Substitutions in a minibinder directed at a Bacillaceae DUF3231 family protein

The starting design was a 72-residue minibinder of four helices, modelled against a largely helical surface of a DUF3231 family protein from Bacillaceae. All structures and binding outcomes described here were computed, and none came from an experiment.

Target sequence: MSQHPSISSSEIGVLWITYQEKTMVARMLEYFIEKDEDDEAKKIMKNLYEEINPFIEKIQGIFQKEEIPVPIGFTAEDVHK

Starting design: MSEEEVVRIFANILASDLRVFAEKRGEKGVEKILKKLRKKFLKELKKFSPGFKERARRLFEENPEVLEKYKN

The predicted pose of the binder on its target:
């Protein structure tokens, strides 16, 4: 068993929920970036998408460093189809 | 909770993230774009797979702080 985490259980819970929310948003952005015809809207969505992915990776790194299982989150297979 | 409530929360989460991001970057005209997108979000997110909606419903029901934050 690893050393107990340096972060609190409430902080772990917030990170877990945030991870679910951000993977959900990422999947939704992928869908709308592909489907939307408005270039201004696509630009904003693409920019957010590019910011979200490093943030998701940062949360993954925190879980890995604390030796806490990284959840799968929302995946492309969960979207339309 | 109903699928309609789940879809509404989806739209709120996505719109909130877009708004916060745009404000952070000082983007102009964002409200007009978000208004158009919100209508599209509500229509298209309803078409997402039953599995996606069920996983989201469970997430919201098991984590009331998320639900409270975005339910309007």
């Amino acid at each position: 068993m690893s050393q107990h985490p340096s972060i609190s259980s409430s902080e772990i819970g917030v990170l877990w929920i945030t991870y679910q929310e951000k993977t959900m948003v990422a999947r939704m952005l992928e869908y709308f970036i592909e489907k939307d015809e408005d270039d201004e809207a696509k630009k904003i969505m693409k920019n957010l998408y590019e910011e979200i992915n490093p943030f998701i990776e940062k949360i993954q790194g925190i879980f890995q460093k604390e030796e806490i299982p990284v959840p799968i989150g929302f995946t492309a297979e969960d979207v339309h189809k | 909770m109903s699928e309609e409530e789940v879809v509404r929360i989806f739209a709120n989460i996505l719109a909130s993230d877009l708004r916060v991001f745009a404000e952070k970057r000082g983007e102009k005209g964002v409200e007009k774009i978000l208004k158009k997108l919100r209508k599209k979000f509500l229509k298209e997110l309803k078409k997402f797979s039953p599995g996606f909606k069920e996983r989201a419903r469970r997430l919201f029901e098991e984590n009331p702080e998320v639900l409270e934050k975005y339910k309007n």

Binder helices 1 and 2 placed Phe10, Leu14, Phe41 and Leu45 on a hydrophobic patch formed by target Met24, Met28, Leu29 and Phe32. Binder Leu18, Phe21, Ile33 and Leu37 lay along the target helix carrying Ile44, Met45 and Leu48, flanked by salt bridges. The binder's next loop and helix 3 covered target Phe74, Asp78 and Val79, and helix 4 reached target Glu21. Each step modified the best design so far and was judged against it.

1. Leu18→Glu moved predicted binding downward. In helix 1, the leucine had rested against target Ile44, Met45 and Leu48, whereas the glutamate only grazed Ile44 and Leu48. A carboxylate is costly to remove from water, and this nonpolar surface probably offered nothing in return.

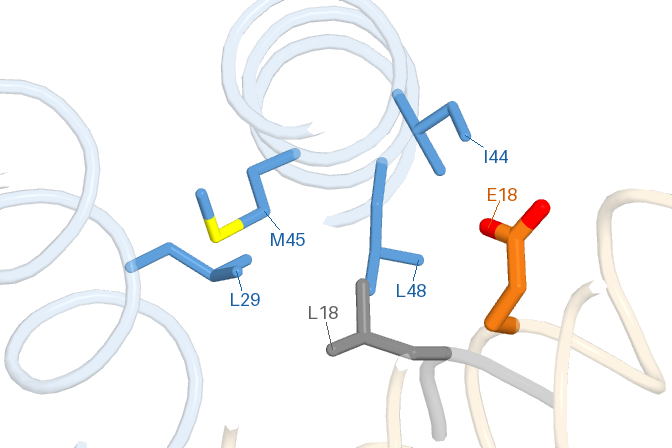
Leu18→Glu, with the old side chain in gray, the new one in orange and target Leu29, Ile44, Met45 and Leu48 in blue. Throughout, dashed lines are the polar contacts of just the one model drawn; some don't hold up in repeat predictions, and the text doesn't count them.

2. Glu44→Leu and Asn63→Asp in the binder together weakened predicted binding. Leu44, in helix 2, stayed against target Tyr31 and Phe32 but could not keep the hydrogen bond to Tyr31. Loop residue 63 still met target Ile17, now with a negative charge. Either substitution could have been responsible.

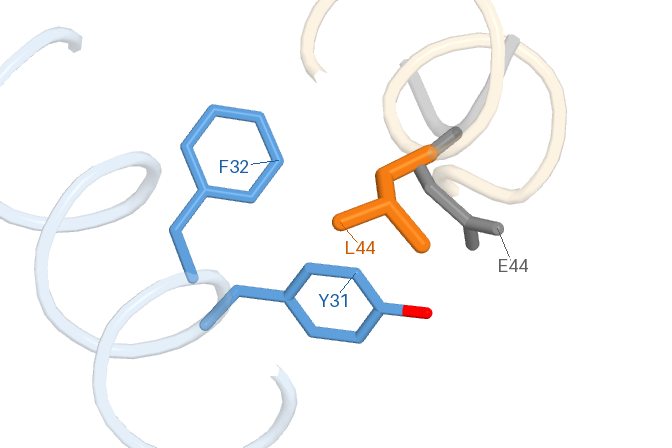
Glu44→Leu beside target Tyr31 and Phe32.

3. With Ile13→Trp and Leu14→Phe, both in helix 1, the modelled interaction suffered. Ile13 had made little contact, while the tryptophan reached target Met24 and hydrogen-bonded to target Glu21. The phenylalanine kept target Met28 and Leu29 but exchanged Phe32 for Val25. The combined bulk may have disturbed nearby packing, since binder Leu45 also lost target Phe32.

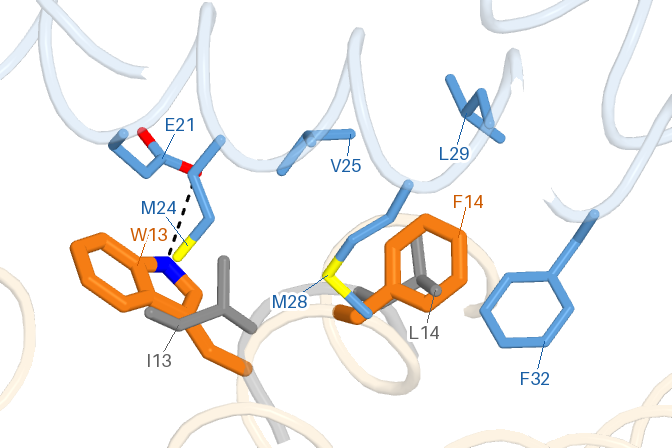
Ile13→Trp and Leu14→Phe with target Glu21, Met24, Val25, Met28, Leu29 and Phe32.

4. What Ile33→Ser and Phe48→Lys did to predicted binding was reduce it sharply. Ile33, in helix 2, had contacted target Glu40, Ala41 and Ile44, and loop residue Phe48 had covered target Met28, Tyr31 and Val79. The variant could not be placed reliably, so its contacts were unknown. Losing two hydrophobic anchors at once was a plausible cause.

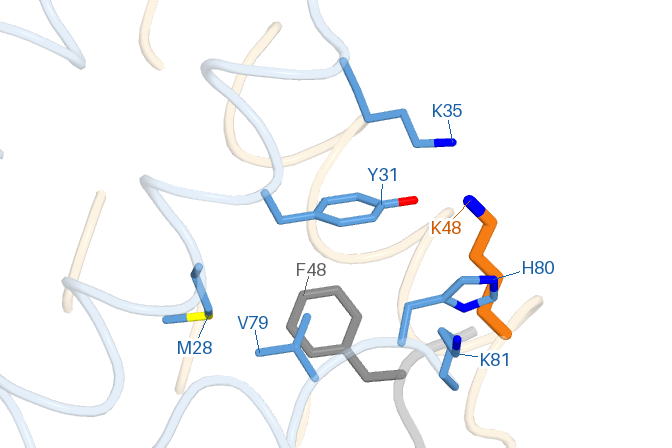
Phe48→Lys, laid onto the earlier design's pose, near target Met28, Tyr31 and Val79.

5. The predicted outcome of Phe48→Leu with Asn63→Val was a loss. Of these two loop residues, the leucine reached target Met28 but no longer Tyr31 or Val79, while the valine remained on target Ile17. This suggested a role for the broad aromatic ring, although the substitutions were not separated.

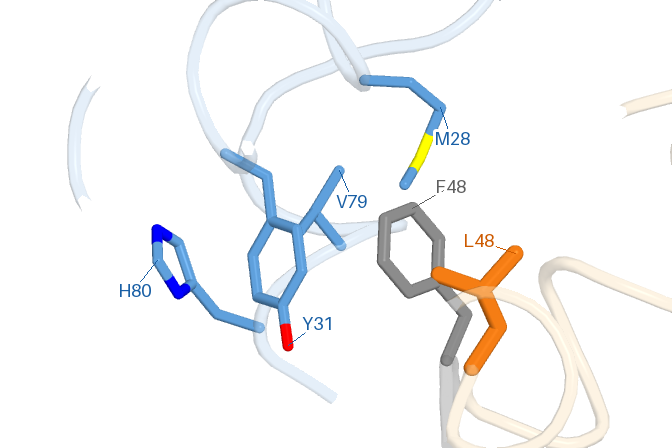
Phe48→Leu among target Met28, Tyr31, Val79 and His80.

6. Phe21→Ile with Lys47→Asn moved predicted binding in no clear direction. The isoleucine, in helix 1, retained target Asn47, Leu48 and Glu51, and binder Arg25 gained a hydrogen bond to target Asn47. Binder position 47, in helix 2, went from having no stable partner to brushing target His80. The starting design was retained.

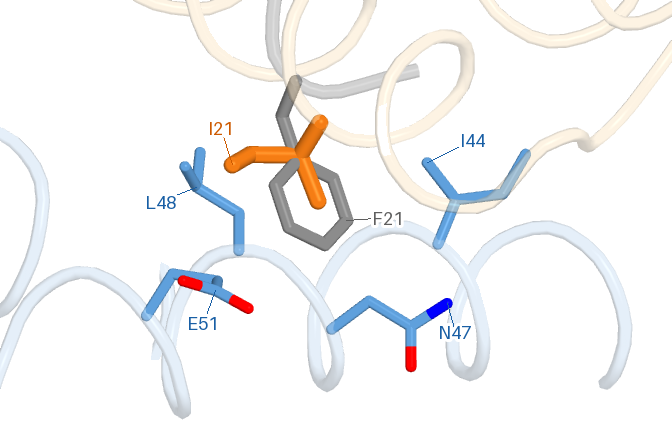
Phe21→Ile facing target Ile44, Asn47, Leu48 and Glu51.

7. Arg55→Lys in binder helix 3 strengthened predicted binding. Like the arginine, the lysine hydrogen-bonded to the backbone of target Gly73, lay on Phe74 and formed a salt bridge with Asp78. It also packed against that aspartate, and binder Phe52 gained target Arg27. The slimmer cation may have fitted this site more closely. The substitution was carried forward.

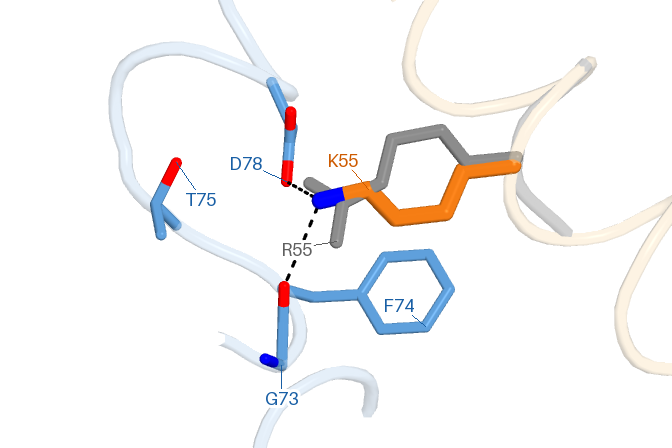
Arg55→Lys with target Gly73, Phe74, Thr75 and Asp78.

8. The computed interaction between the target and the Ala56→Leu variant suffered. Both side chains touched target Phe74 from helix 3, so the larger one found no new partner. Meanwhile, binder Leu14 slipped from target Leu29 and Phe32 toward Val25, suggesting that the added volume altered how the binder sat.

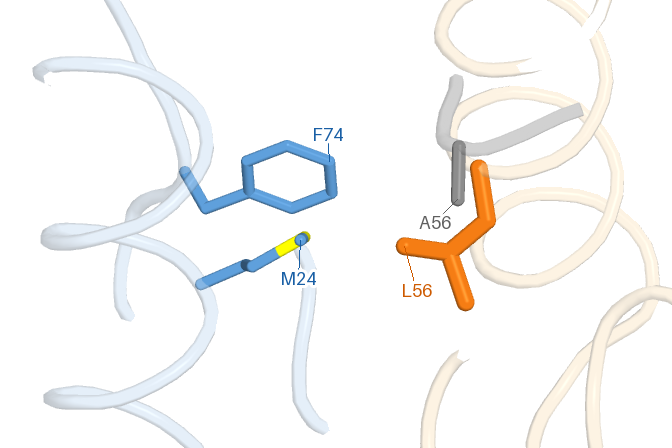
Ala56→Leu near target Met24 and Phe74.

9. The effect of Ser49→Phe and Phe52→Tyr was to reduce predicted binding. The loop serine had hydrogen-bonded to the backbone of target Asp78 and Val79, and the phenylalanine replaced those bonds with packing against target Tyr31 and Val79. In helix 3, the tyrosine bonded to the backbone of target Met24 but lost Arg27 and Val79. Either exchange may have been unfavorable.

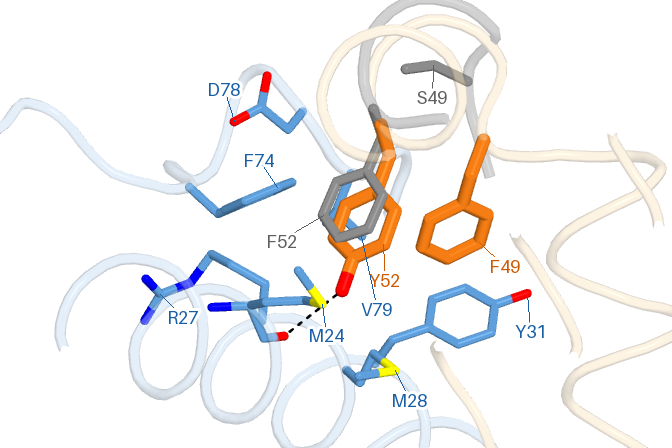
Ser49→Phe and Phe52→Tyr with target Met24, Arg27, Tyr31, Phe74, Asp78 and Val79.

10. The outcome of Leu14→His for modelled engagement of the target was a large loss. The leucine had spanned target Met28, Leu29 and Phe32, whereas the histidine met Val25 and Met28. A rigid, polar ring probably matched this hydrophobic patch poorly.

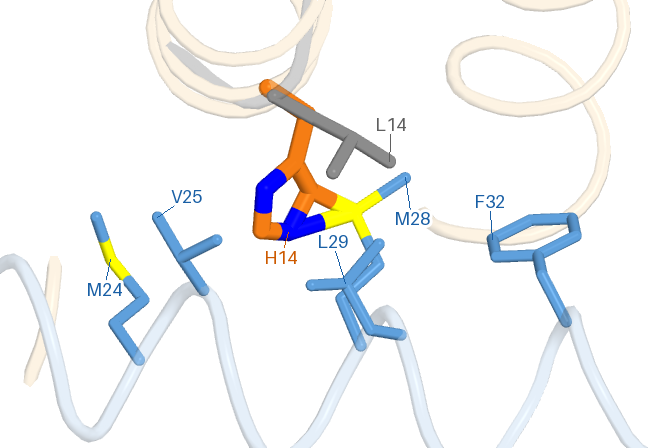
Leu14→His against target Met24, Val25, Met28, Leu29 and Phe32.

11. Leu14→Lys sent predicted binding steeply downward. Of the leucine's partners, the lysine kept only target Met28, and binder Phe48 lost its own contact with that methionine. The likely cost was a charge placed among nonpolar side chains, together with thinner packing.

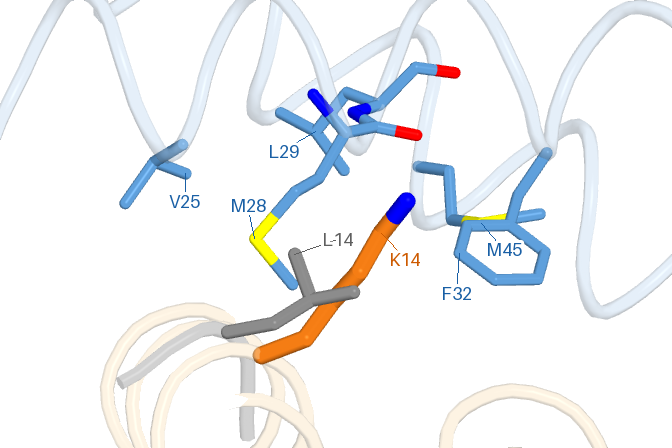
Leu14→Lys with target Val25, Met28, Leu29, Phe32 and Met45.

12. Ser49→Pro and Leu67→Phe in the binder strengthened predicted binding. The proline gave up the serine's hydrogen bonds and rested on target Val79 and Lys81. In helix 4, where the leucine had made no lasting contact, the phenylalanine reached target Ile17 and Glu21. A stiffer loop, a wider interface or both may have helped, and the pair was carried forward.

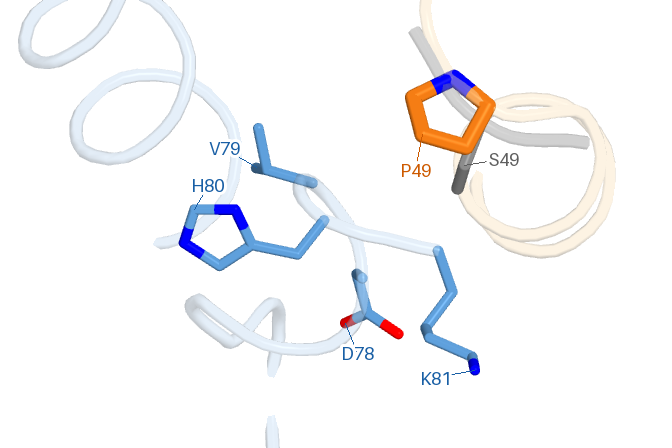
Ser49→Pro beside target Asp78, Val79, His80 and Lys81.

13. The predicted interaction between the target and the Leu14→Met variant was essentially unaffected. The methionine held target Met28 and Leu29 and traded Phe32 for Val25. A flexible nonpolar chain of similar size appeared to be an adequate replacement, but the leucine was kept.

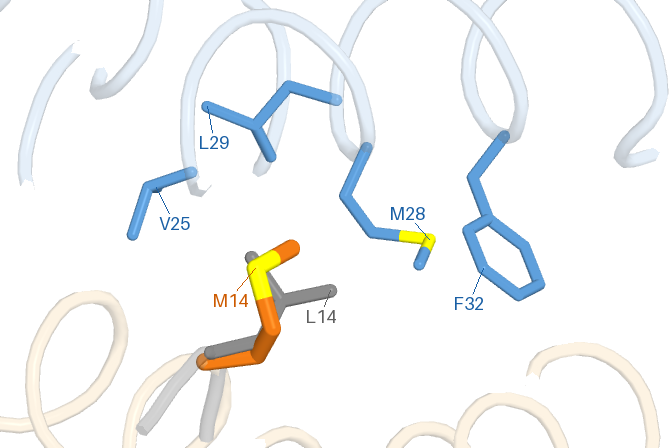
Leu14→Met facing target Val25, Met28, Leu29 and Phe32.

14. Leu45→Met did essentially nothing to computed binding and was not adopted. Both residues contacted target Met28 and Phe32 from helix 2, consistent with a site that accepted either medium-sized hydrophobic side chain.

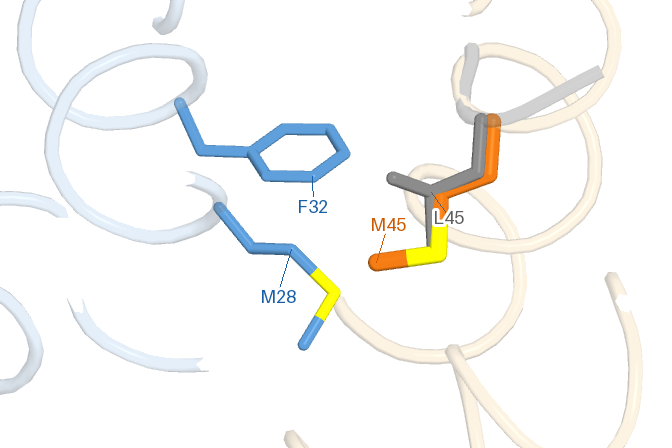
Leu45→Met against target Met28 and Phe32.

15. The predicted outcome of Glu44→Arg was no appreciable change. The arginine lost the glutamate's hydrogen bond to target Tyr31 and salt bridge with target Lys35, yet still lay against Tyr31 and Phe32. Those polar links may have contributed little, or a salt bridge gained between binder Lys36 and target Asp38 may have compensated. The glutamate stayed.

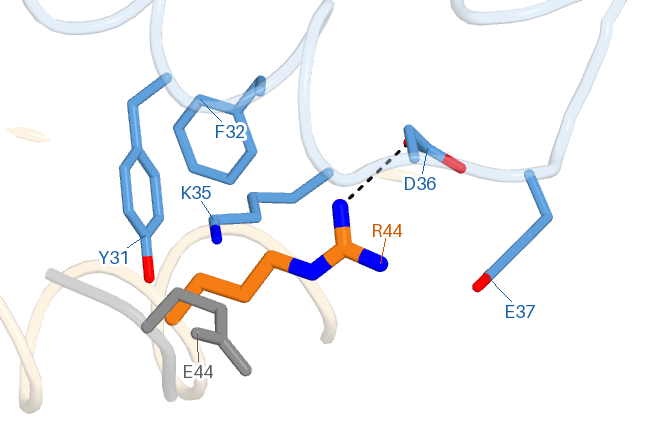
Glu44→Arg near target Tyr31, Phe32 and Lys35.

16. Leu14→Lys, now in the design carrying Pro49 and Phe67, moved predicted binding downward, though less steeply than in step 11. This time the lysine preserved contact with target Met28, Leu29 and Phe32 and hydrogen-bonded to the Met28 backbone. A loss despite those contacts pointed to the cost of burying its charge.

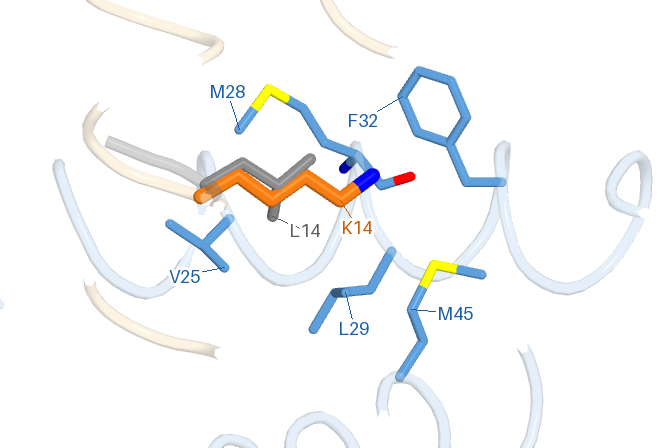
Leu14→Lys among target Val25, Met28, Leu29, Phe32 and Met45.

17. Pro49→Lys in the binder loop weakened predicted binding. The lysine left target Val79, lay along His80 and Lys81, and hydrogen-bonded to the backbone of target Glu77 and His80. Binder Leu14 also lost target Leu29 and Phe32. The proline's rigidity or fit was apparently worth more than the new bonds.

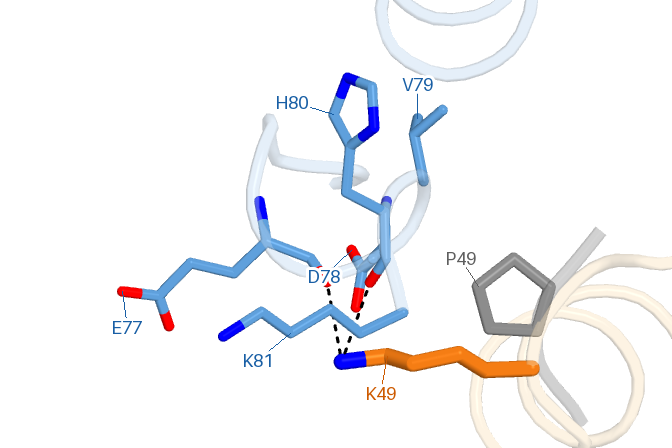
Pro49→Lys with target Glu77, Asp78, Val79, His80 and Lys81.

18. With Phe21→Ile alone, the modelled interaction benefited, and the substitution was kept. The isoleucine retained target Asn47, Leu48 and Glu51, while binder Asp17 reached target Leu48 and binder Arg25 hydrogen-bonded to target Asn47. Those gains had also appeared in step 6 without benefit, so the contacts did not explain the difference. The absence of Lys47→Asn, or the substitutions adopted since, may have mattered.

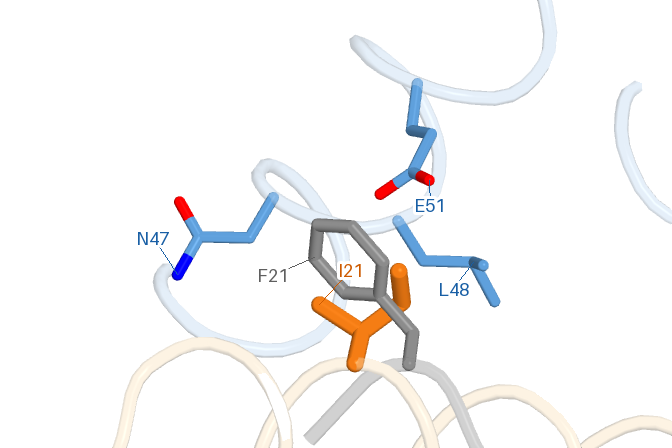
Phe21→Ile beside target Asn47, Leu48 and Glu51.

The best design overall combined Phe21→Ile, Ser49→Pro, Arg55→Lys and Leu67→Phe. Its predicted binding was far better than that of the starting design, and its interface was modelled with confidence.

Final design: MSEEEVVRIFANILASDLRVIAEKRGEKGVEKILKKLRKKFLKELKKFPPGFKEKARRLFEENPEVFEKYKN

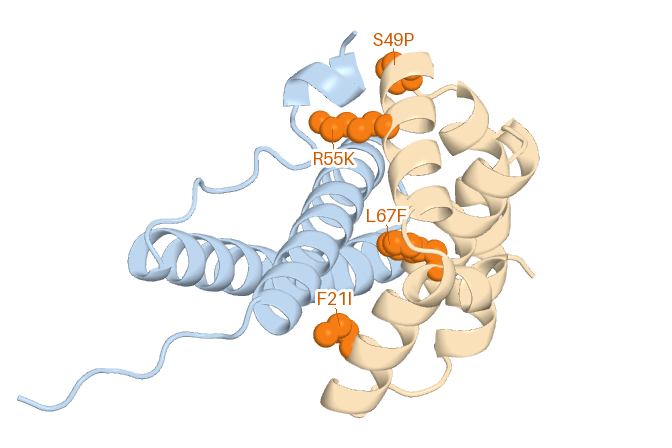
The final complex, with the target in pale blue, the binder in pale orange and side chains that differ from the start as orange spheres.

For this target, the predictions favored nonpolar cover of two surfaces, one around Met28, Leu29 and Phe32 and the other around Ile44, Met45 and Leu48. On the binder, that meant leucine or methionine at positions 14 and 45, leucine at 18 and, in the final context, isoleucine at 21. Binder Ile33, Phe48 and Phe52 also appeared worth keeping, although each was changed only alongside another residue.

Around that core, the predictions favored a binder lysine at 55 to meet target Gly73 and Asp78, and a small residue at 56 against target Phe74. They also favored the pairing of proline at 49, on target Val79, with phenylalanine at 67, on target Ile17. Binder position 44 tolerated either charge on a long side chain. The changes to avoid were charged or polar residues at binder positions 14 and 18, added bulk at 56 and lysine in place of proline at 49. New hydrogen bonds did not by themselves signal better predicted binding.